Shaping a minibinder against a Myroides DUF3887 protein

The starting design was a 65-residue minibinder that laid two helices against a largely helical face of its target, a DUF3887 domain-containing protein from Myroides. All structures and binding effects described here were computed, not measured.

Target sequence, possibly one domain of the protein: MRKIFTILLMALAFVACKDTKQSKSLGDQRAGESVIGYYYSFVMSQQFDSIANYVDDDSFTDQQVADLLKVIKERKDSLGTVQSFKMTDWKLTEQNKKEKTKDFYFDYEVTYANKTTKERVFLERDGKELKISKIEFDVQ

Starting design: QQEILQLFQQIIQQMQQLIQAFIQAEDNEDDDENSEDQEEELEQLDQKWIQLHQEQQAAAKLLNQ

Predicted structure:
Amino acid sequence: MRKIFTILLMALAFVACKDTKQSKSLGDQRAGESVIGYYYSFVMSQQFDSIANYVDDDSFTDQQVADLLKVIKERKDSLGTVQSFKMTDWKLTEQNKKEKTKDFYFDYEVTYANKTTKERVFLERDGKELKISKIEFDVQ
Amino acid sequence: QQEILQLFQQIIQQMQQLIQAFIQAEDNEDDDENSEDQEEELEQLDQKWIQLHQEQQAAAKLLNQ
Repeated sequence: MRKIFTILLMALAFVACKDTKQSKSLGDQRAGESVIGYYYSFVMSQQFDSIANYVDDDSFTDQQVADLLKVIKERKDSLGTVQSFKMTDWKLTEQNKKEKTKDFYFDYEVTYANKTTKERVFLERDGKELKISKIEFDVQ
Repeated sequence: QQEILQLFQQIIQQMQQLIQAFIQAEDNEDDDENSEDQEEELEQLDQKWIQLHQEQQAAAKLLNQ
């Protein structure tokens, strides 16, 4: 009985802390999750050409976009289609208030038909534009 | 299949509006005078986001069939 109460108290404290601190950062989290949600939804529905609209032109050359799409298609062929995706963590990694830019990464648990794996999606915000700047597959 | 694709596109358009609304809310770093109005706006945006996020995943799964 006492061990159960101790576990519940720690869980409640964790939730309360998240509520207090994350009210100021919810906007960045949801904006990032929305852009990345497009990406995974286009992958799930096999609309690969649409992905190019959400990658950052300064981070990707035309060839690098083509190479990314090739990797995504090869992953579908080897791992099966994406069945679900879930954000597990995220971080604001850099901010420049003068230039109005922010850099983030978001960690996702991605379930393919044949494998569940971790992917890390990097985002760059430049003014009102928020786009993918890098994707790491099969992160540890 | 075409009706599901049209729904998917409508969800994308609404999500794009939410992205801009979330960005604007984050950029509003005004003093405490506006904090309760901003928190209420963020909560309303978040409720809409939760609904659209679930609908988007469901539509994408249907298109994958």

The binder's first helix ran past target Ala31, Tyr38 and Phe42 and reached Arg125 and Lys128. Its second stretched from target Leu26 and Arg30 to Met44 and Thr81. Each step tested replacements on the incumbent, the best design so far. Residues below are the binder's unless assigned to the target.

1. The first step was p.Phe8Tyr + p.Glu29Asp. Phe8 had rested on target Ser41 and Phe42, while Glu29 had no lasting partner. The variant ranked lower. Tyr8 kept both contacts and Asp29 touched target Lys24, so the contacts offered no clear explanation.

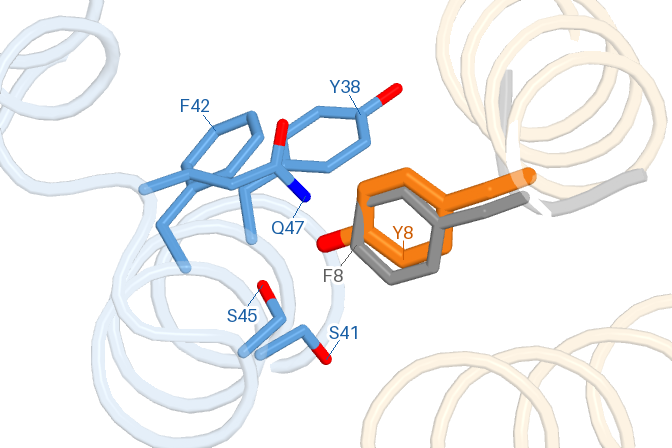
Close-up of p.Phe8Tyr near target Ser41 and Phe42, with the old side chain gray, the new one orange and target residues blue. Only one of the repeated predictions is pictured each time, with dashes for its possible hydrogen bonds; the text follows the consensus of the predictions, so the two can differ.

2. In p.Gln20Arg + p.Gln56Lys, Gln20 had hydrogen-bonded to the backbone of target Lys128, and Gln56 had lain against target Ser41. The pair was predicted to destabilize the complex greatly. Arg20 found no stable partner, and Lys56 lay against target Gly37 and Ser41. The lost bond, or a charge confined between helices, may have been responsible.

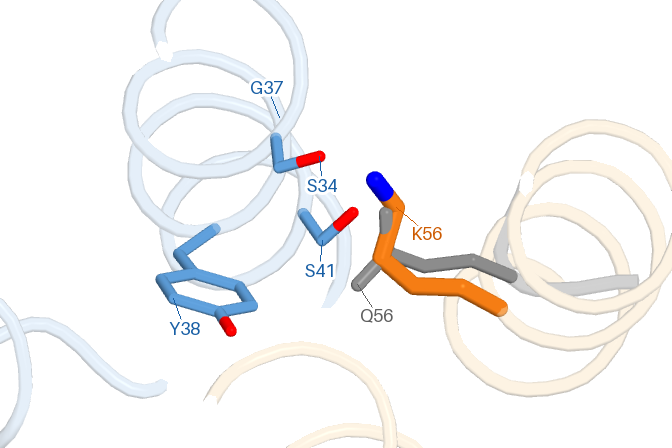
p.Gln56Lys beside target Gly37, Tyr38 and Ser41.

3. Next came p.Glu26Gln + p.Asp30Glu. Glu26 had sat against the like charge of target Asp28, and Asp30 had made no consistent contact. This design ranked higher and became the incumbent. Gln26 hydrogen-bonded to the target backbone at Lys24, Gly27 and Asp28. The longer Glu30, though itself near target Asp28, reached target Gln95 with a hydrogen bond and Lys102 with a salt bridge. Relieved repulsion and the new bonds could both have helped.

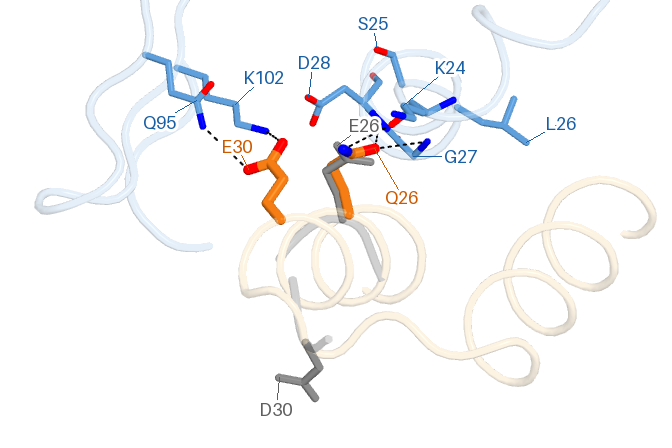
p.Glu26Gln + p.Asp30Glu among target Gly27, Asp28, Gln95 and Lys102.

4. The step p.Glu30Gln + p.Trp49Asp + p.Lys61Glu altered that salt-bridging glutamate, a tryptophan that covered target Arg30 and Glu33 and hydrogen-bonded to Ser34, and a lysine touching target Met44. It ranked far lower. No reliable binding geometry emerged, so new contacts could not be read. Trading a broad ring for an acid near target Glu33 was one plausible cause, and neutralizing Glu30 another.

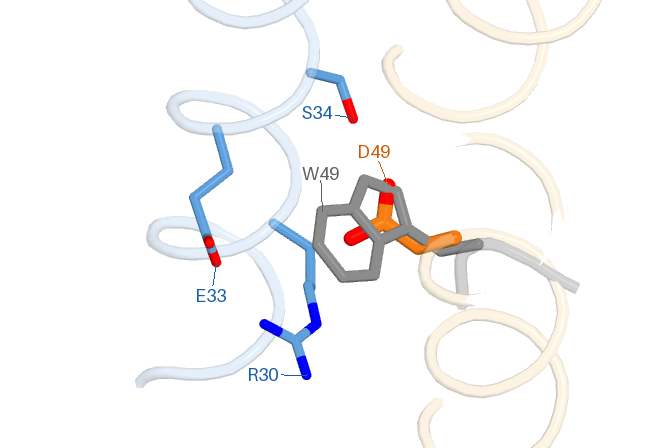
p.Trp49Asp, overlaid on the earlier design's pose, with target Arg30, Glu33 and Ser34.

5. Before p.Ile23Leu + p.Gln26Arg, Ile23 had touched target Lys128, and Gln26 had bonded to the target backbone. The prediction was a less stable complex. Leu23 met target Ala31, Arg125 and Leu130. Arg26 bonded to target Ser25 and paired with Asp28, but also approached target Lys102, whose repulsion may have offset the new salt bridge.

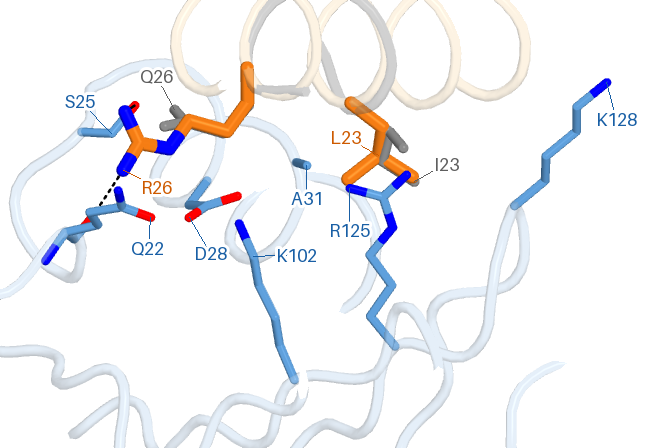
p.Ile23Leu + p.Gln26Arg with target Ser25, Asp28, Ala31, Lys102 and Arg125.

6. The same two positions changed in p.Ile23Met + p.Gln26Ala + p.Gln56Asn, along with the glutamine on target Ser41. The ranking was essentially unchanged, and the incumbent stayed. Met23 spread over target Arg125, Lys128 and Leu130, Ala26 merely touched target Gly27, and Asn56 hydrogen-bonded to target Ser41 and the Gly37 backbone. Either Gln26's bonds were dispensable or the other gains balanced their loss.

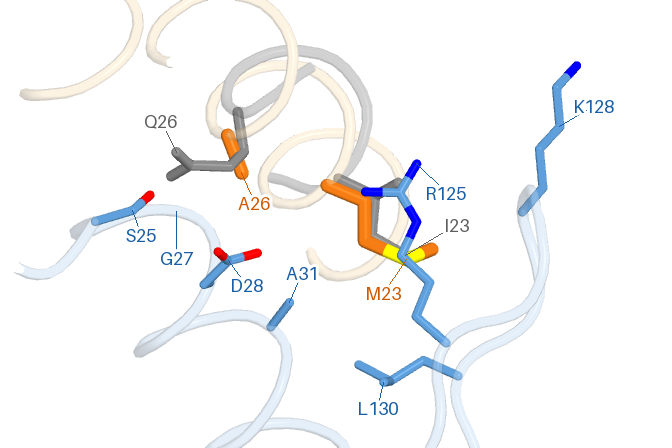
p.Ile23Met + p.Gln26Ala near target Gly27, Arg125, Lys128 and Leu130.

7. The step p.Gln16Met + p.Ile19Ala + p.Ile23Val changed one face of the first helix. Gln16 had contacted target Tyr38, including through a backbone hydrogen bond; Ile19 had pressed on target Ser34, Val35 and Tyr38, and Ile23 on target Lys128. The trio was predicted to stabilize the complex and became the incumbent. Met16 nestled among target Tyr38, Phe42 and Tyr54, Ala19 only grazed the surface, and Val23 met target Arg125, Lys128 and Leu130. Phe8 also moved from target Phe42 to Met44 and Ser45. Smaller side chains may have let the helix settle while methionine engaged the aromatic rings, though no single replacement could be credited.

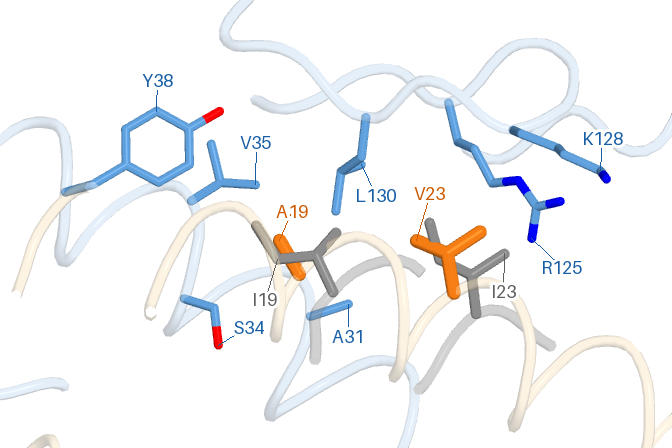
p.Ile19Ala + p.Ile23Val facing target Ser34, Val35, Tyr38, Arg125 and Leu130.

8. In p.Gln9Asp + p.Met15Leu + p.Gln54Glu, Gln9 had brushed target Gln47, Met15 had covered target Gly37 and Tyr38, and Gln54 had been unengaged. The variant ranked level with the incumbent and was not kept. Asp9 hydrogen-bonded to target Gln47, Leu15 added target Ser34, and Glu54 remained free. Leucine apparently did methionine's job equally well.

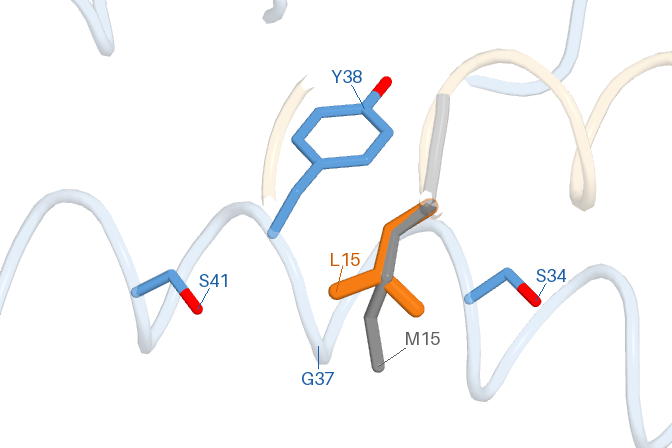
p.Met15Leu against target Ser34, Gly37 and Tyr38.

9. The pair p.Ala19Thr + p.Glu30Asp replaced an alanine skimming target Ala31, Ser34 and Val35 and the glutamate paired with target Lys102. It ranked lower. Thr19 touched target Ala31 and hydrogen-bonded to Tyr38, and Asp30 kept the salt bridge. Branching at 19 may have crowded the interface, or the shorter acid may have paired less comfortably.

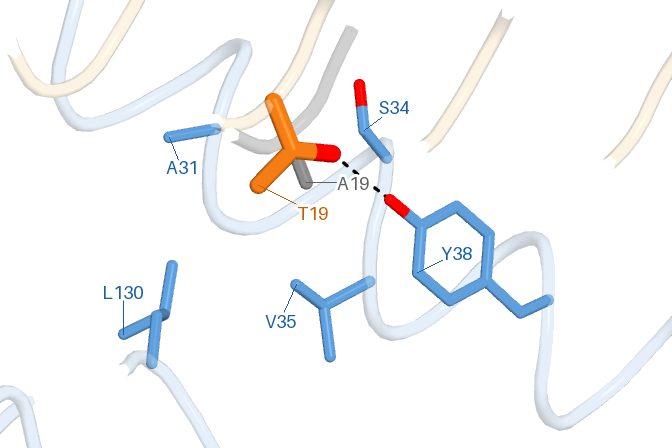
p.Ala19Thr beside target Ala31, Val35 and Tyr38.

10. With p.Gln9Asp + p.Trp49Phe, the light contact with target Gln47 changed again, as did the ring over target Arg30 and Glu33. Predicted stability hardly moved, so the incumbent remained. Asp9 again bonded to target Gln47, and Phe49 kept both of tryptophan's partners, suggesting that a smaller aromatic ring sufficed.

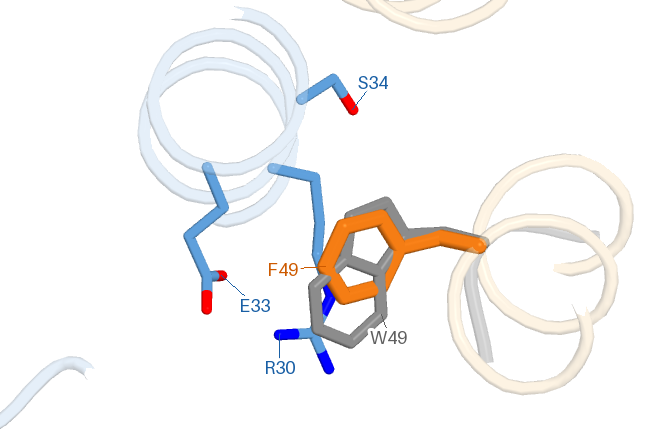
p.Trp49Phe over target Arg30, Glu33 and Ser34.

11. The step p.Gln1Asn + p.Met15Leu involved a free terminal residue and the methionine on target Gly37 and Tyr38. It ranked about the same and was set aside. Asn1 stayed free, and Leu15 again added target Ser34 without evident benefit.

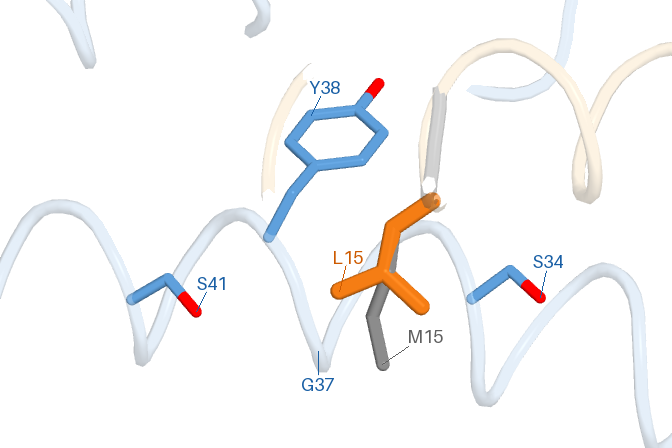
p.Met15Leu with target Ser34, Gly37, Tyr38 and Ser41.

12. In p.Met15Leu + p.Glu41Arg, that methionine changed alongside a second-helix glutamate with no regular target partner. The incumbent held, with no real difference in rank. Leu15 sat as before and Arg41 made no lasting contact, which probably explained why the charge reversal was tolerated.

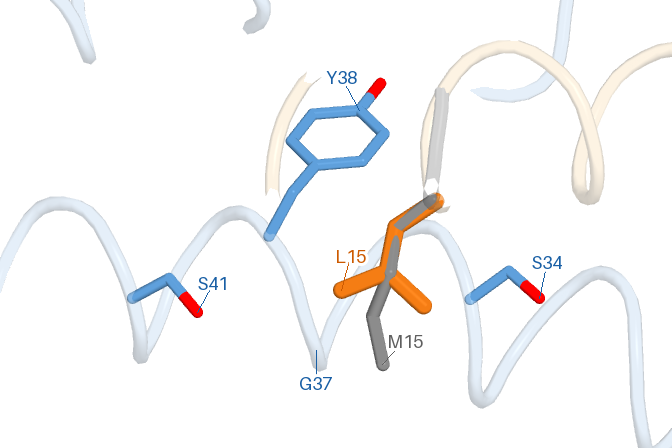
p.Met15Leu near target Gly37 and Tyr38.

13. Before p.Asp27Glu + p.Asn64Asp, Asp27 had formed a salt bridge with target Arg125, and Asn64 had hydrogen-bonded to target Thr81 and Gln83. The replacements were predicted to destabilize the complex. Glu27 paired with both target Lys100 and Arg125, but Asp64 lost both hydrogen bonds. Unlike an amide, a carboxylate cannot donate such bonds, and that loss may have outweighed the extra salt bridge.

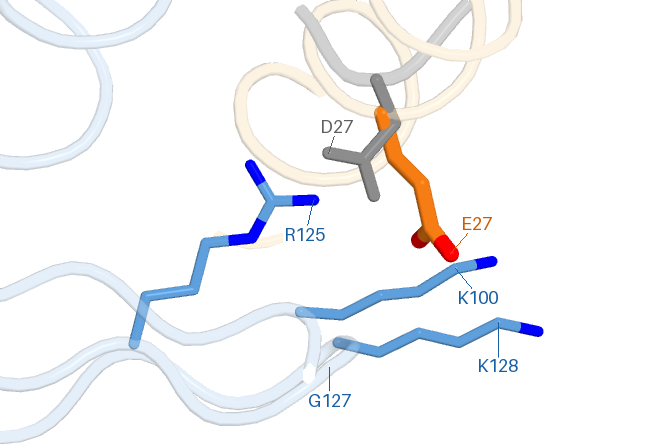
p.Asp27Glu with target Lys100, Arg125 and Lys128.

14. Next was p.Phe22Tyr + p.Asp46Glu + p.Leu63Phe. Phe22 had lain on target Arg30 and Ala31, Asp46 had touched target Leu26 and paired with Arg30, and Leu63 had met target Met44. The design ranked much lower. Tyr22 kept its partners, Glu46 kept the salt bridge but left target Leu26, and Phe63 added target Ser45. Gln26 also lost its bond to target Gly27, so extra bulk may have disturbed that end of the interface.

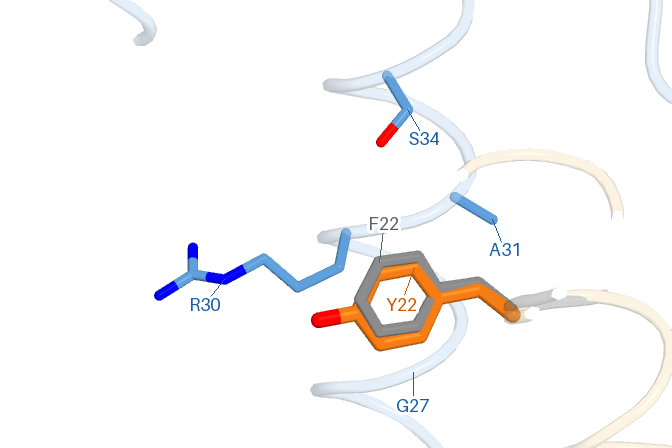
p.Phe22Tyr near target Gly27, Arg30 and Ala31.

15. The step p.Met15Leu + p.Gln24Glu changed the methionine on target Gly37 and Tyr38 and a glutamine just within reach of target Lys128. Its predicted effect was negligible, and it was not adopted. Leu15 behaved as before, and Glu24 still only brushed the lysine, so opposite charges nearby did not guarantee a salt bridge.

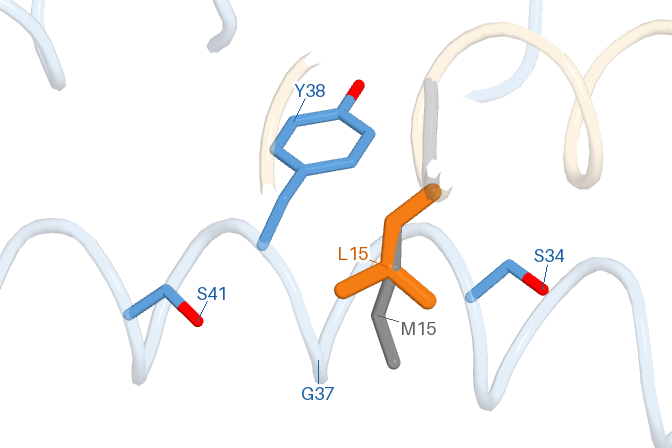
p.Met15Leu alongside target Ser34, Tyr38 and Ser41.

16. In p.Glu39Arg + p.Asp46Ile, Glu39 had been unengaged, whereas Asp46 had contacted target Leu26 and Arg30. A large destabilization was predicted. Arg39 stayed free, and Ile46 touched target Leu26 but could not form the salt bridge. The binder shifted, with Phe8, Ile12 and Met16 each losing a contact, which suggested that Asp46 had helped position it.

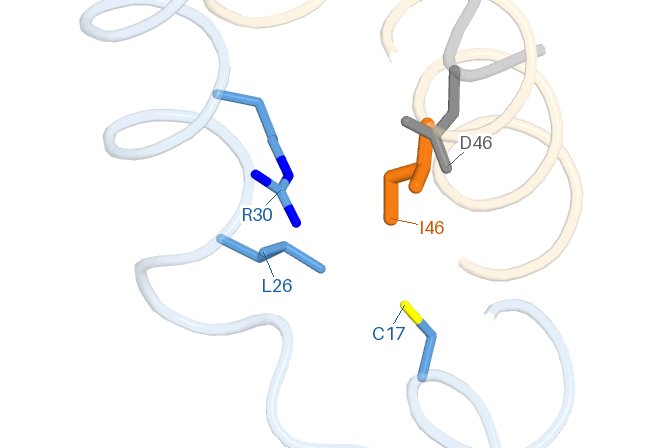
p.Asp46Ile beside target Leu26 and Arg30.

17. The step p.Phe22Ala + p.Asp31Asn + p.Leu42Ala replaced the ring on target Arg30 and Ala31 and two residues that grazed target Lys100 and Gly27, respectively. It fell far below the incumbent in rank. Ala22 scarcely reached target Gly27, the other two made no lasting contact, and the binder moved. Removing the ring probably left a gap, although losing Leu42 may have contributed.

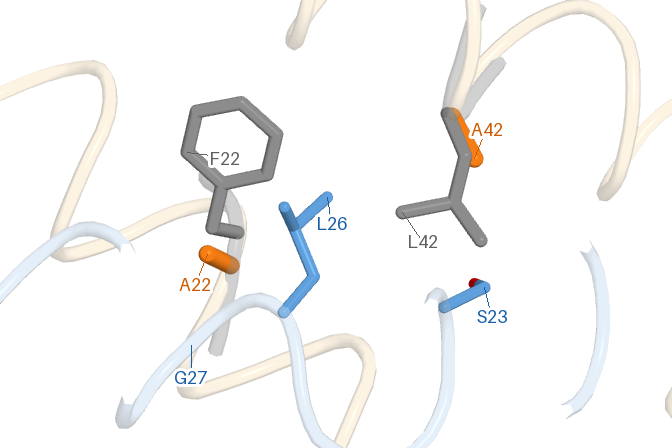
p.Phe22Ala + p.Leu42Ala near target Leu26 and Gly27, with the old binder overlaid on the new pose.

18. Before p.Leu18Lys + p.Glu29Pro + p.Glu30Asp, Leu18 had lightly touched target Ser34, Glu29 had been free, and Glu30 had paired with target Lys102. This variant ranked far lower. Its placement on the target was too uncertain to interpret. Proline tends to break helices, and lysine could have disrupted the binder's own packing, so the damage may have been to the fold.

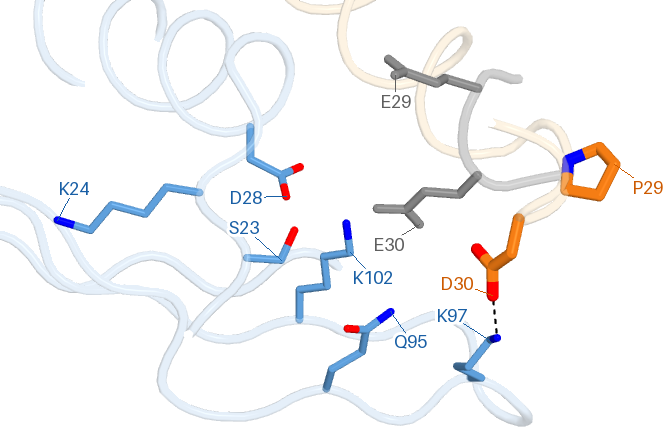
p.Glu29Pro + p.Glu30Asp near target Lys24, Asp28 and Lys102.

19. In p.Phe8Asn + p.Trp49Gln + p.Asn64Gln, Phe8 had covered target Ser41, Met44 and Ser45, Trp49 had covered target Arg30 and Glu33, and Asn64 had bonded to target Thr81 and Gln83. The complex was predicted to be much less stable. Asn8 barely reached the target. Gln49 hydrogen-bonded to target Arg30 and Ser34, and Gln64 to target Met44, Thr81 and Val82. These bonds apparently could not make up for two lost aromatic rings.

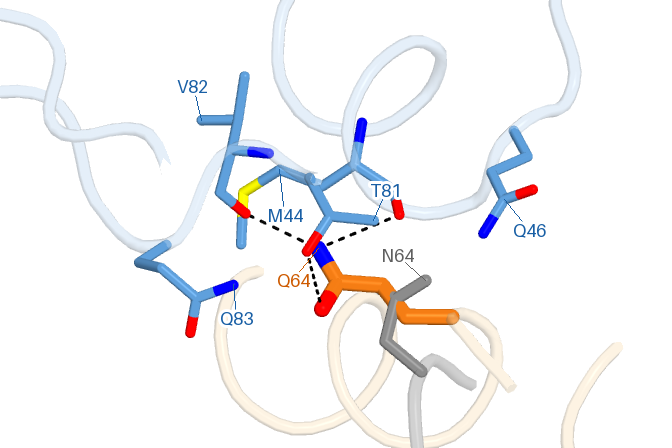
p.Asn64Gln with target Met44, Thr81 and Val82, the old binder overlaid on the new pose.

The best design overall came from step 7 and carried p.Gln16Met + p.Ile19Ala + p.Ile23Val + p.Glu26Gln + p.Asp30Glu. It ranked far higher than the start, with a confidently modelled interface.

Final design: QQEILQLFQQIIQQMMQLAQAFVQAQDNEEDDENSEDQEEELEQLDQKWIQLHQEQQAAAKLLNQ

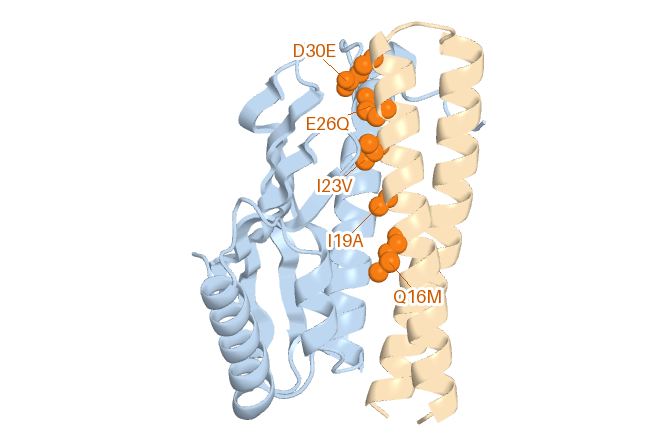
The final complex, with the target pale blue, the binder pale orange and side chains that differ from the start as orange spheres.

Because replacements always came in groups, the preference at any one position remained an inference. The predictions favored a nonpolar first-helix face along target Tyr38 to Ser45, made of Phe8, Ile12, methionine or leucine at 15, and Met16. They also favored a small Ala19, Val23 near target Leu130, and aromatic rings beside target Arg30: Phe22, and tryptophan or phenylalanine at 49. Ala60 and Leu63 covered target Met44.

Around this core, the predictions favored Asp27, Glu30 and Asp46, paired with target Arg125, Lys102 and Arg30, respectively. They preferred a neutral residue at 26 beside target Asp28, an amide at 56 by target Ser41, and Asn64 by target Thr81 and Gln83. They counseled against removing the aromatic rings or adding hydroxyls at 8 and 22, placing a charge at 26 or lysine at 56, altering Asp46, and putting proline within a helix.